Biochemist: What is the target, and where is the site?

Structural biologist: It is the toxin HicA from Actinomycetes, possibly just one domain. The modelled site covers the end of a helix, neighbouring strands and their loops.

Biochemist: Here is the target sequence: MGNEYQKSLKVLFKKLESEQGARIETRRKGWMIYPPDTSRSAVMIHKTPSDRRAWANMLSELRRSGFTV

And the starting binder, a nanobody: QVQLQESGGGLVQAGGSLRLSCAASGSTFSIDSYGWYRQAPGKEREFVAAIRSNGILVYRDSVKGRFTISRDNAKNTVYLQMNSLKPEDTAVYYCAATFRRRGGFQNYWGQGTQVTVSS

This is the structural model for those sequences.
Amino acid sequence: MGNEYQKSLKVLFKKLESEQGARIETRRKGWMIYPPDTSRSAVMIHKTPSDRRAWANMLSELRRSGFTV
Amino acid sequence: QVQLQESGGGLVQAGGSLRLSCAASGSTFSIDSYGWYRQAPGKEREFVAAIRSNGILVYRDSVKGRFTISRDNAKNTVYLQMNSLKPEDTAVYYCAATFRRRGGFQNYWGQGTQVTVSS
Repeated sequence: MGNEYQKSLKVLFKKLESEQGARIETRRKGWMIYPPDTSRSAVMIHKTPSDRRAWANMLSELRRSGFTV
Repeated sequence: QVQLQESGGGLVQAGGSLRLSCAASGSTFSIDSYGWYRQAPGKEREFVAAIRSNGILVYRDSVKGRFTISRDNAKNTVYLQMNSLKPEDTAVYYCAATFRRRGGFQNYWGQGTQVTVSS
């Protein structure tokens, strides 16, 4: 969990917001990512990555909600 | 219930300019943001620009410096000034009004206006 995870999230979130119309709301344990198409699911992203798969799993969820990542 | 009507699309040469308008009517009181999206044939609809009720402007990176979103509150109208147009900007452009709802955000869409940029 260190600075590299947070730096990668910052880059990712900026891309999602500025390129793909996401809205990102802070939650106590992370962030909720809302796609612009309301028929697609919001994605919860946690502040504490769980293991080596956490990043790949997050990207898969974002793709499932219509994001290009 | 909100209604959105886009206008201002058309055919323009590369390097040219167009100004899109989106007139909003109906229940506009609680709108969180207005946005412009576009959809080219065979592609998914993609974000272009948004103006939030708190004045924050958001742009897709590929249009920054070329497109400007603005709002006239007295007319309930949102504009997209598109300069230095490129063929890849060719798409149907949609206005959206975004509302905060339980569990997220909900968009209401206009019917779209065609923008075609010839090389």

How should I read the results?

Structural biologist: The structures and binding changes are all computed predictions, not observations. Numbering is sequential along each chain, with no antibody scheme. Edits are always to the binder, in its three binding loops, CDR1 to CDR3.

Biochemist: The first step puts glutamate in place of Ser33, phenylalanine in place of Val58 and tryptophan in place of Gly103. What happens?

Structural biologist: It scores below the start, which remains the running best. The edits lie in CDR1, CDR2 and CDR3 respectively, but neither design docks reliably, so contacts cannot explain the difference.

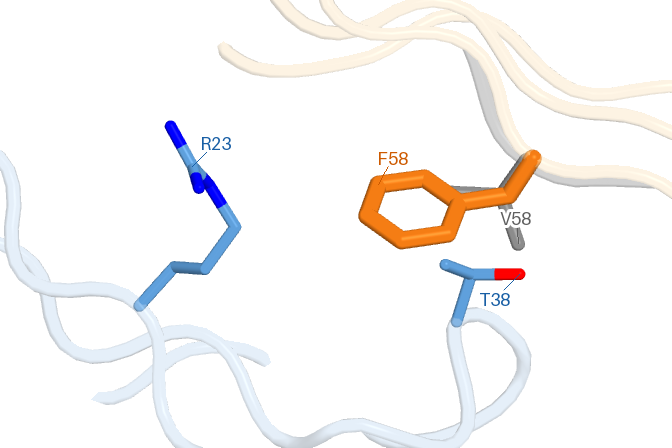
Phenylalanine (new, orange) in place of Val58 (old, gray), with target Arg23 and Thr38 (blue) and the old binder overlaid on the new pose. Only one of the repeated predictions is pictured each time, with dashes for its possible hydrogen bonds; the discussion ignores those that don't recur across predictions.

Biochemist: What about glutamine in place of Arg52 and tyrosine in place of Phe105?

Structural biologist: The predicted effect is positive, and this becomes the running best. A credible pose appears: Gln52 in CDR2 hydrogen-bonds to the target's Gly21 backbone and rests against its Arg23, while Tyr105 in CDR3 lies against target Arg23 and Tyr34. Removing a positive charge near Arg23 may help, though neither edit is tested alone.

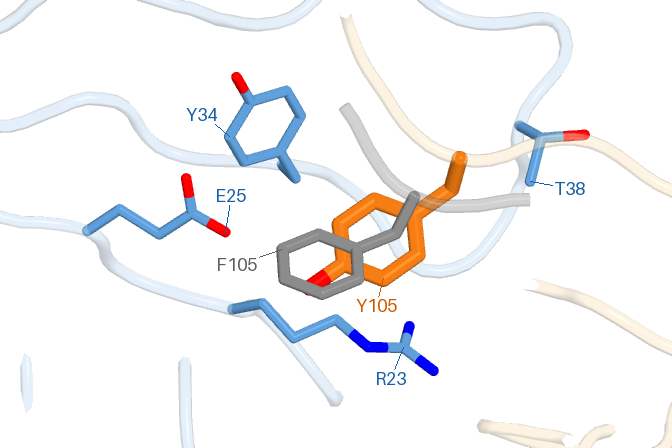
Tyrosine in place of Phe105, with target Arg23, Glu25, Tyr34 and Thr38.

Biochemist: And tyrosine in place of Ile56, with serine in place of Asn107?

Structural biologist: Predicted binding is weaker, so the pair is dropped. In the running best, Ile56 in CDR2 touches target Ser18, and Asn107 in CDR3 hydrogen-bonds to target Thr38. The variant has no dependable pose to show what replaces those contacts.

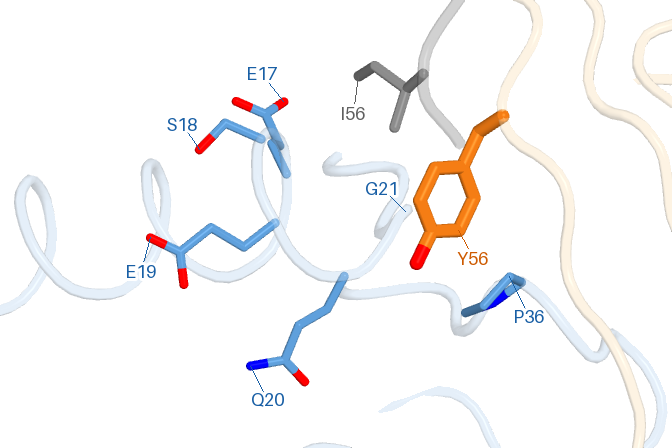
Tyrosine in place of Ile56, with target Glu17 through Gly21 and Pro36.

Biochemist: How about arginine in place of Ile56, threonine in place of Val58 and lysine in place of Gly104?

Structural biologist: That scores below the running best and is set aside. Ile56 and Val58 lean on the target helix at Ser18 and Gln20, and Gly104 grazes target Tyr34. More polar side chains may suit those spots less well, but the variant's placement is uncertain.

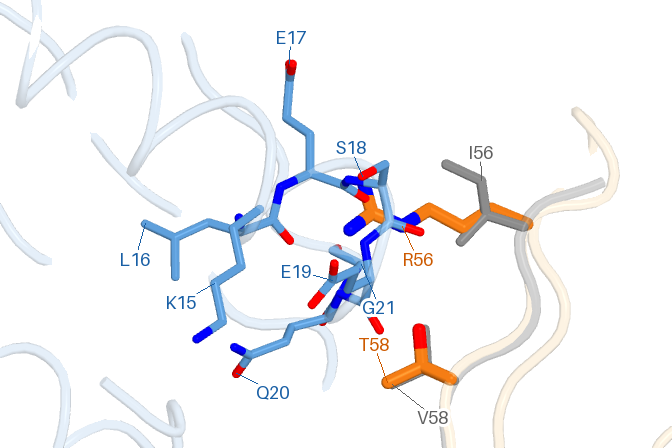
Threonine in place of Val58 and arginine in place of Ile56, overlaid on the earlier pose, with target Lys15 through Gly21.

Biochemist: What follows from serine in place of Asp32, arginine in place of Ser33 and tyrosine in place of Ile56?

Structural biologist: Together they are predicted to boost binding greatly, and all three carry forward. Position 32 trades a salt bridge with target Arg23 for a hydrogen bond. Where Ser33 hydrogen-bonded to Arg23, the longer Arg33 lies against it and bonds to the target's Gly21 backbone. Position 56 moves from target Ser18 to Glu17, where tyrosine offers both packing and a hydrogen bond.

The pose shifts too. Binder Gln52 loses its bond to Gly21 while framework Tyr37 gains one, and binder Tyr37 and Phe47 leave target Asp37 for Pro36 and Ser18 respectively. The gain may come from this whole rearrangement.

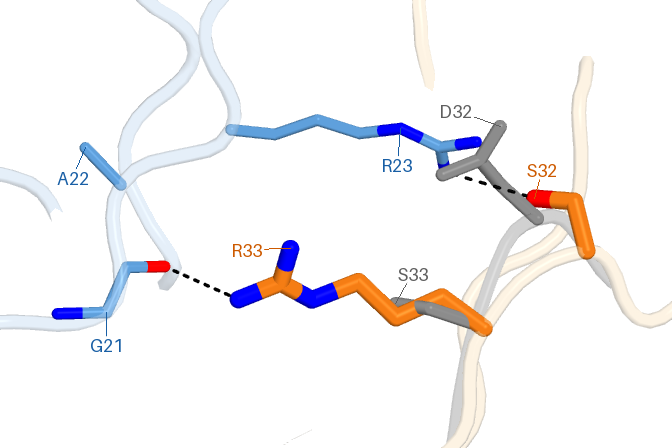
Arginine in place of Ser33 and serine in place of Asp32, with target Gly21 through Arg23 and the old binder overlaid on the new pose.

Biochemist: And aspartate in place of Ser32, arginine in place of Gln52 and isoleucine in place of Tyr56?

Structural biologist: This step is predicted to destabilize the complex severely, so the running best stands. Asp32 regains the salt bridge with target Arg23, but Arg52 brings a positive charge close to that same residue, which Gln52 only brushed. Ile56 hardly reaches target Glu17, the pose shifts, and binder Tyr37 loses its bond to target Gly21. The salt bridge apparently cannot compensate.

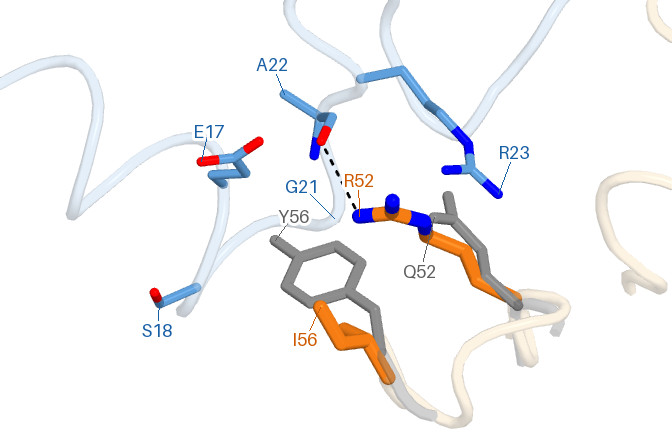
Arginine in place of Gln52 and isoleucine in place of Tyr56, with target Glu17, Ser18, Gly21 and Arg23 and the old binder overlaid on the new pose.

Biochemist: What about valine in place of Arg33 and serine in place of Gly104?

Structural biologist: Predicted binding is much weaker, and neither is kept. No trustworthy pose emerges, but valine's side chain cannot donate the hydrogen bond that Arg33 gives target Gly21. The edit beside target Tyr34 could also contribute.

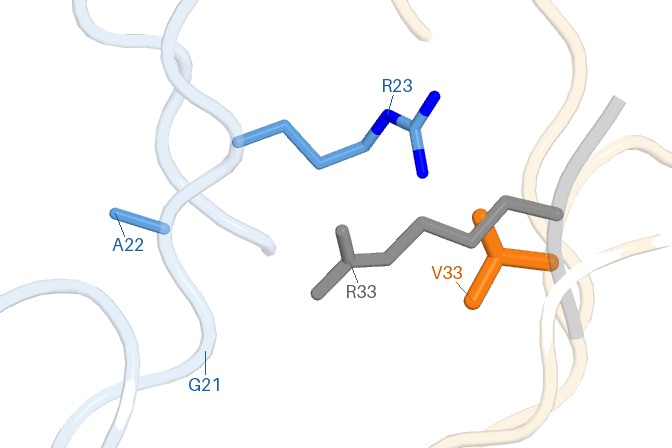
Valine in place of Arg33, with target Gly21, Ala22 and Arg23.

Biochemist: And histidine in place of Arg33, with alanine in place of Gly104?

Structural biologist: That scores far below the running best and is discarded, again without a reliable pose. Histidine can hydrogen-bond but may be too short to reach target Gly21. Both this step and the previous one also remove Gly104, whose flexibility could matter.

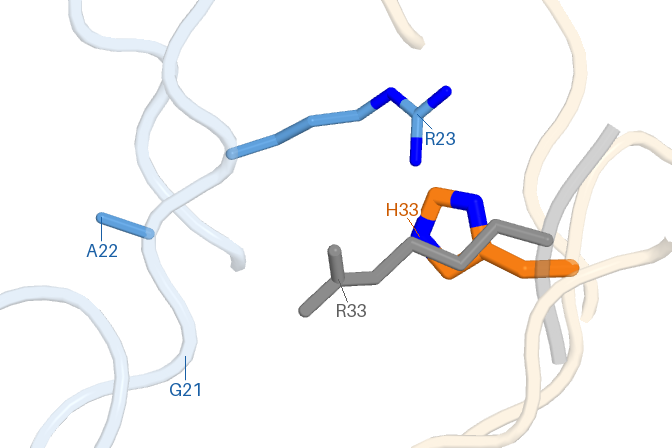
Histidine in place of Arg33, with target Gly21, Ala22 and Arg23.

Biochemist: What of glycine in place of Arg33, alanine in place of Tyr56 and threonine in place of Asn107?

Structural biologist: The predicted effect is strongly negative, so none carries forward. The pose is unresolved, but glycine and alanine remove the side chains that bond to target Gly21 and Glu17. Threonine may also disturb contacts with target Pro36 and Thr38.

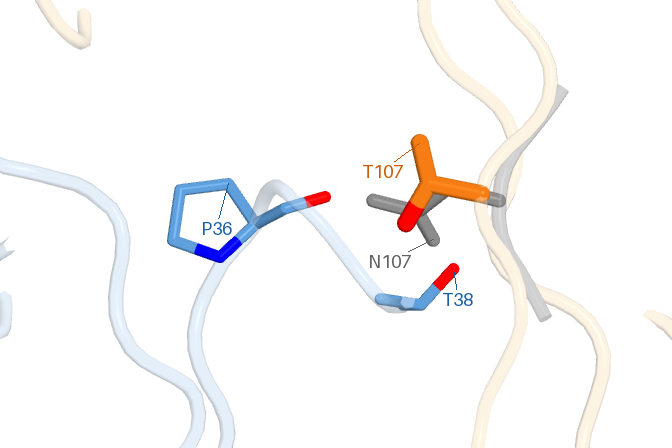
Threonine in place of Asn107, overlaid on the earlier pose, with target Pro36 and Thr38.

Biochemist: What does lysine in place of Val58 do?

Structural biologist: It is predicted to diminish binding sharply, and valine stays. Val58 now sits against target Glu17, so a positive charge might look attractive, yet the variant finds no convincing pose. I infer that compact packing matters more here than charge pairing.

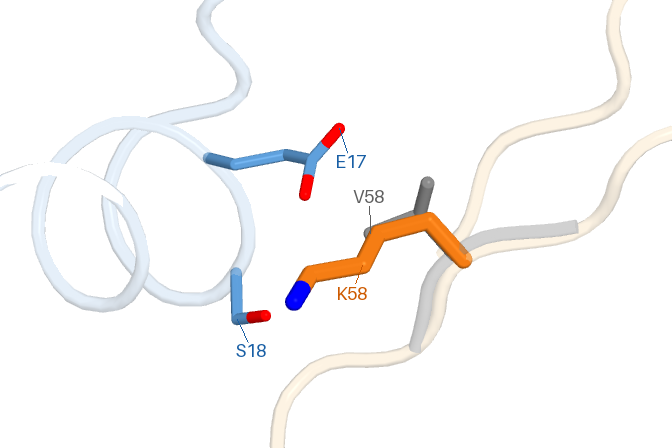
Lysine in place of Val58, overlaid on the earlier pose, with target Glu17 and Ser18.

Biochemist: How about tryptophan in place of Tyr105 and histidine in place of Asn107?

Structural biologist: Predicted binding is far weaker, and both are dropped. Tyr105 nestles against target Arg23, Glu25 and Tyr34, hydrogen-bonding to Glu25, while Asn107 bonds to the target's Pro36 backbone and Thr38. Larger rings may not fit, though the variant's pose is too uncertain to tell.

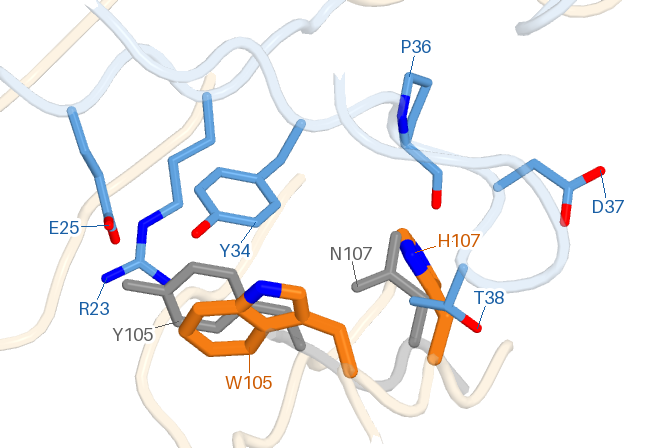
Tryptophan in place of Tyr105 and histidine in place of Asn107, with target Arg23, Glu25, Tyr34, Pro36 and Thr38.

Biochemist: And leucine in place of Val58, glutamine in place of Thr98 and aspartate in place of Asn107?

Structural biologist: The set scores far below the running best and is not kept. Leu58 still meets target Glu17, and position 98 in CDR3 remains marginal. Asp107 touches target Thr38 but loses both hydrogen bonds; aspartate's side chain cannot donate one to a backbone carbonyl. Elsewhere, hydrogen bonds to target Glu17, Glu19 and Gly21 disappear, and binder Asp61 approaches the like-charged Glu19, so the damage seems distributed.

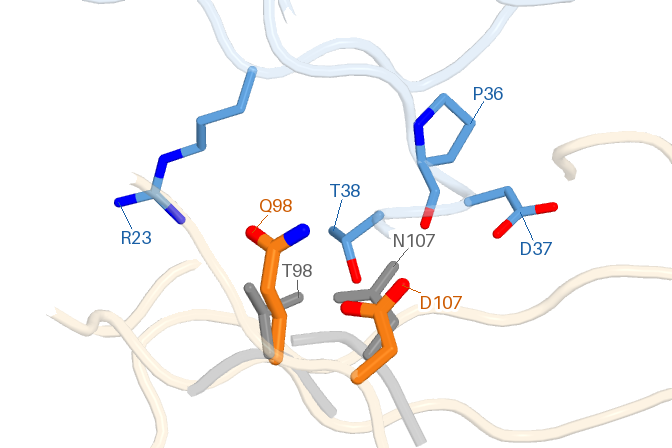
Aspartate in place of Asn107 and glutamine in place of Thr98, with target Arg23 and Pro36 through Thr38.

Biochemist: What about arginine in place of Tyr59, glutamine in place of Arg100 and phenylalanine in place of Tyr105?

Structural biologist: They are predicted to destabilize the complex, leaving the running best unchanged. Position 59 only skims target Ser18 either way. Target Glu25 loses both its salt bridge from Arg100 and its hydrogen bond from Tyr105, although Phe105 still contacts target Arg23 and Tyr34. That plausibly contributes, along with lost framework bonds to target Glu19 and Gly21.

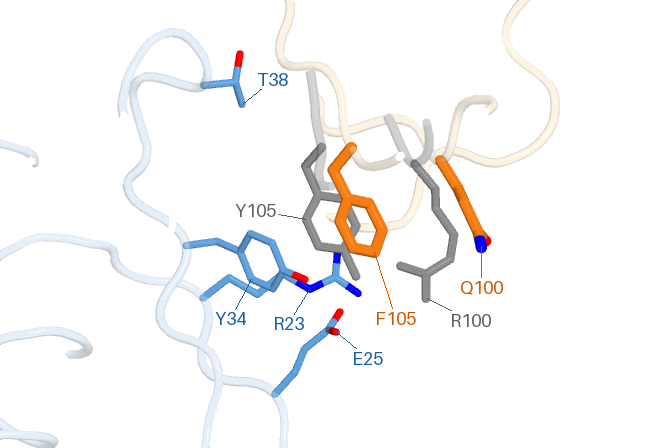
Phenylalanine in place of Tyr105 and glutamine in place of Arg100, with target Arg23, Glu25 and Tyr34.

Biochemist: And valine in place of Tyr56, leucine in place of Val58 and isoleucine in place of Arg100?

Structural biologist: The predicted effect is heavily negative, and all are discarded. There is no firm pose, but hydrocarbon side chains cannot replace Tyr56's hydrogen bond to target Glu17 or Arg100's salt bridge to target Glu25. Leucine's share is unclear.

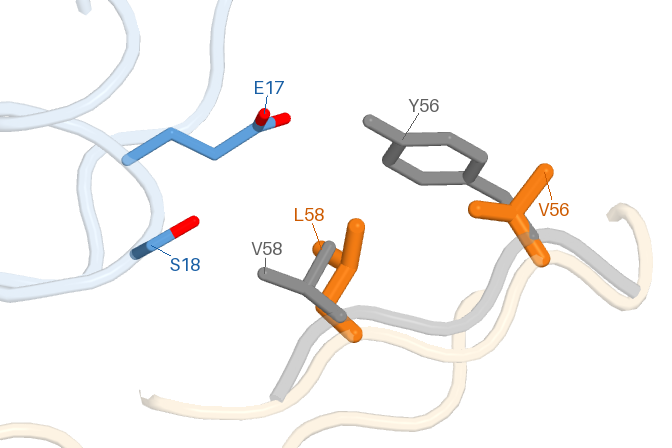
Leucine in place of Val58 and valine in place of Tyr56, overlaid on the earlier pose, with target Glu17 and Ser18.

Biochemist: What happens with serine in place of Asn107?

Structural biologist: It is predicted to stabilize the complex and joins the running best. Ser107 keeps the backbone hydrogen bond with target Thr38 but gives up asparagine's packing there and its bond to target Pro36, so the contacts don't explain the gain. Serine here and Tyr56 scored below an earlier running best when introduced together, which suggests their value depends on the surrounding residues.

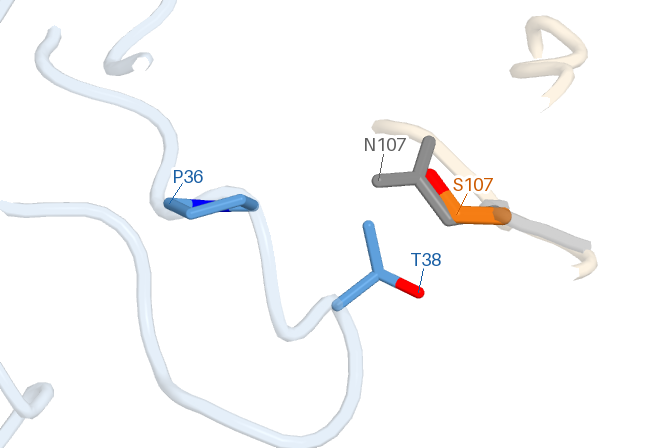
Serine in place of Asn107, with target Pro36 and Thr38.

Biochemist: How about alanine in place of Val58 and serine in place of Arg100?

Structural biologist: The pair is predicted to diminish binding greatly and is dropped. The binder cannot be placed with confidence. Shorter side chains probably sacrifice packing against target Glu17 and the salt bridge to target Glu25.

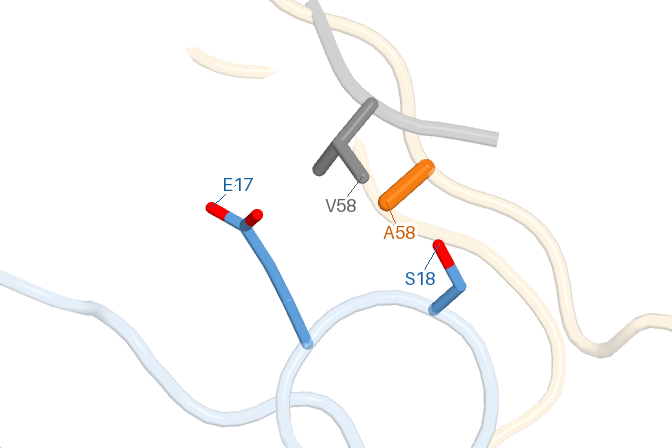
Alanine in place of Val58, with target Glu17 and Ser18.

Biochemist: And glutamate in place of Arg33?

Structural biologist: Predicted binding is much weaker, so arginine stays. Arg33 lies near the like-charged target Arg23, yet reversing its charge leaves no reliable pose. Its reach, packing and hydrogen bond to the target's Gly21 backbone probably outweigh the repulsion, consistent with the other edits at this position.

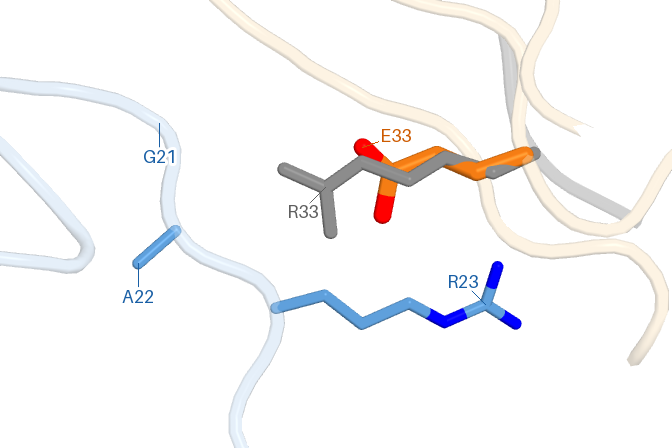
Glutamate in place of Arg33, overlaid on the earlier pose, with target Gly21, Ala22 and Arg23.

Biochemist: Which design is best overall?

Structural biologist: The one carrying Ser32, Arg33, Gln52, Tyr56, Tyr105 and Ser107. It scores far above the start, with a confidently predicted interface.

Its sequence is: QVQLQESGGGLVQAGGSLRLSCAASGSTFSISRYGWYRQAPGKEREFVAAIQSNGYLVYRDSVKGRFTISRDNAKNTVYLQMNSLKPEDTAVYYCAATFRRRGGYQSYWGQGTQVTVSS

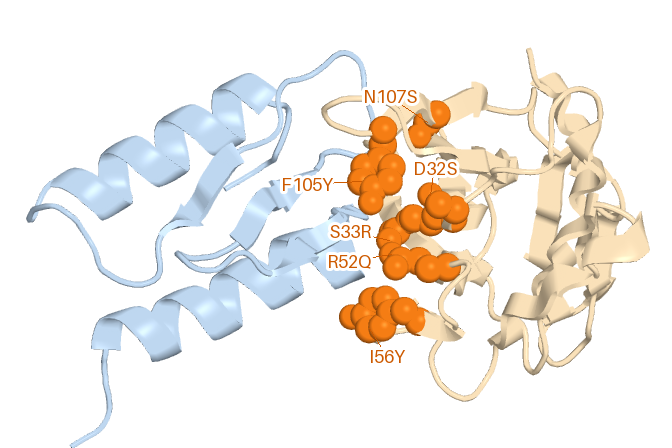
The whole final complex, with the target pale blue, the binder pale orange and side chains that differ from the start as orange spheres.

Biochemist: So what does this target want from a binder?

Structural biologist: The predictions favor arginine at binder position 33, reaching target Gly21, compact valine at 58 against target Glu17, and small serine at 107 beside target Thr38. Single edits support each of these.

Grouped edits favor neutral, polar Ser32 and Gln52 around target Arg23, along with partners for the target's glutamates: Tyr56 for Glu17, and Arg100 and Tyr105 for Glu25. The binder's framework also carries the modelled interface, with Tyr37 and Trp109 on target Pro36, Phe47 and Arg60 at the helix end, and Asp61 paired with target Lys14.

The predictions disfavor glutamate at 33 and lysine at 58, however inviting the nearby opposite charge looks. Less certainly, they argue against shortening Arg33, enlarging positions 105 and 107 together, or taking away the polar partners of target Glu17 and Glu25.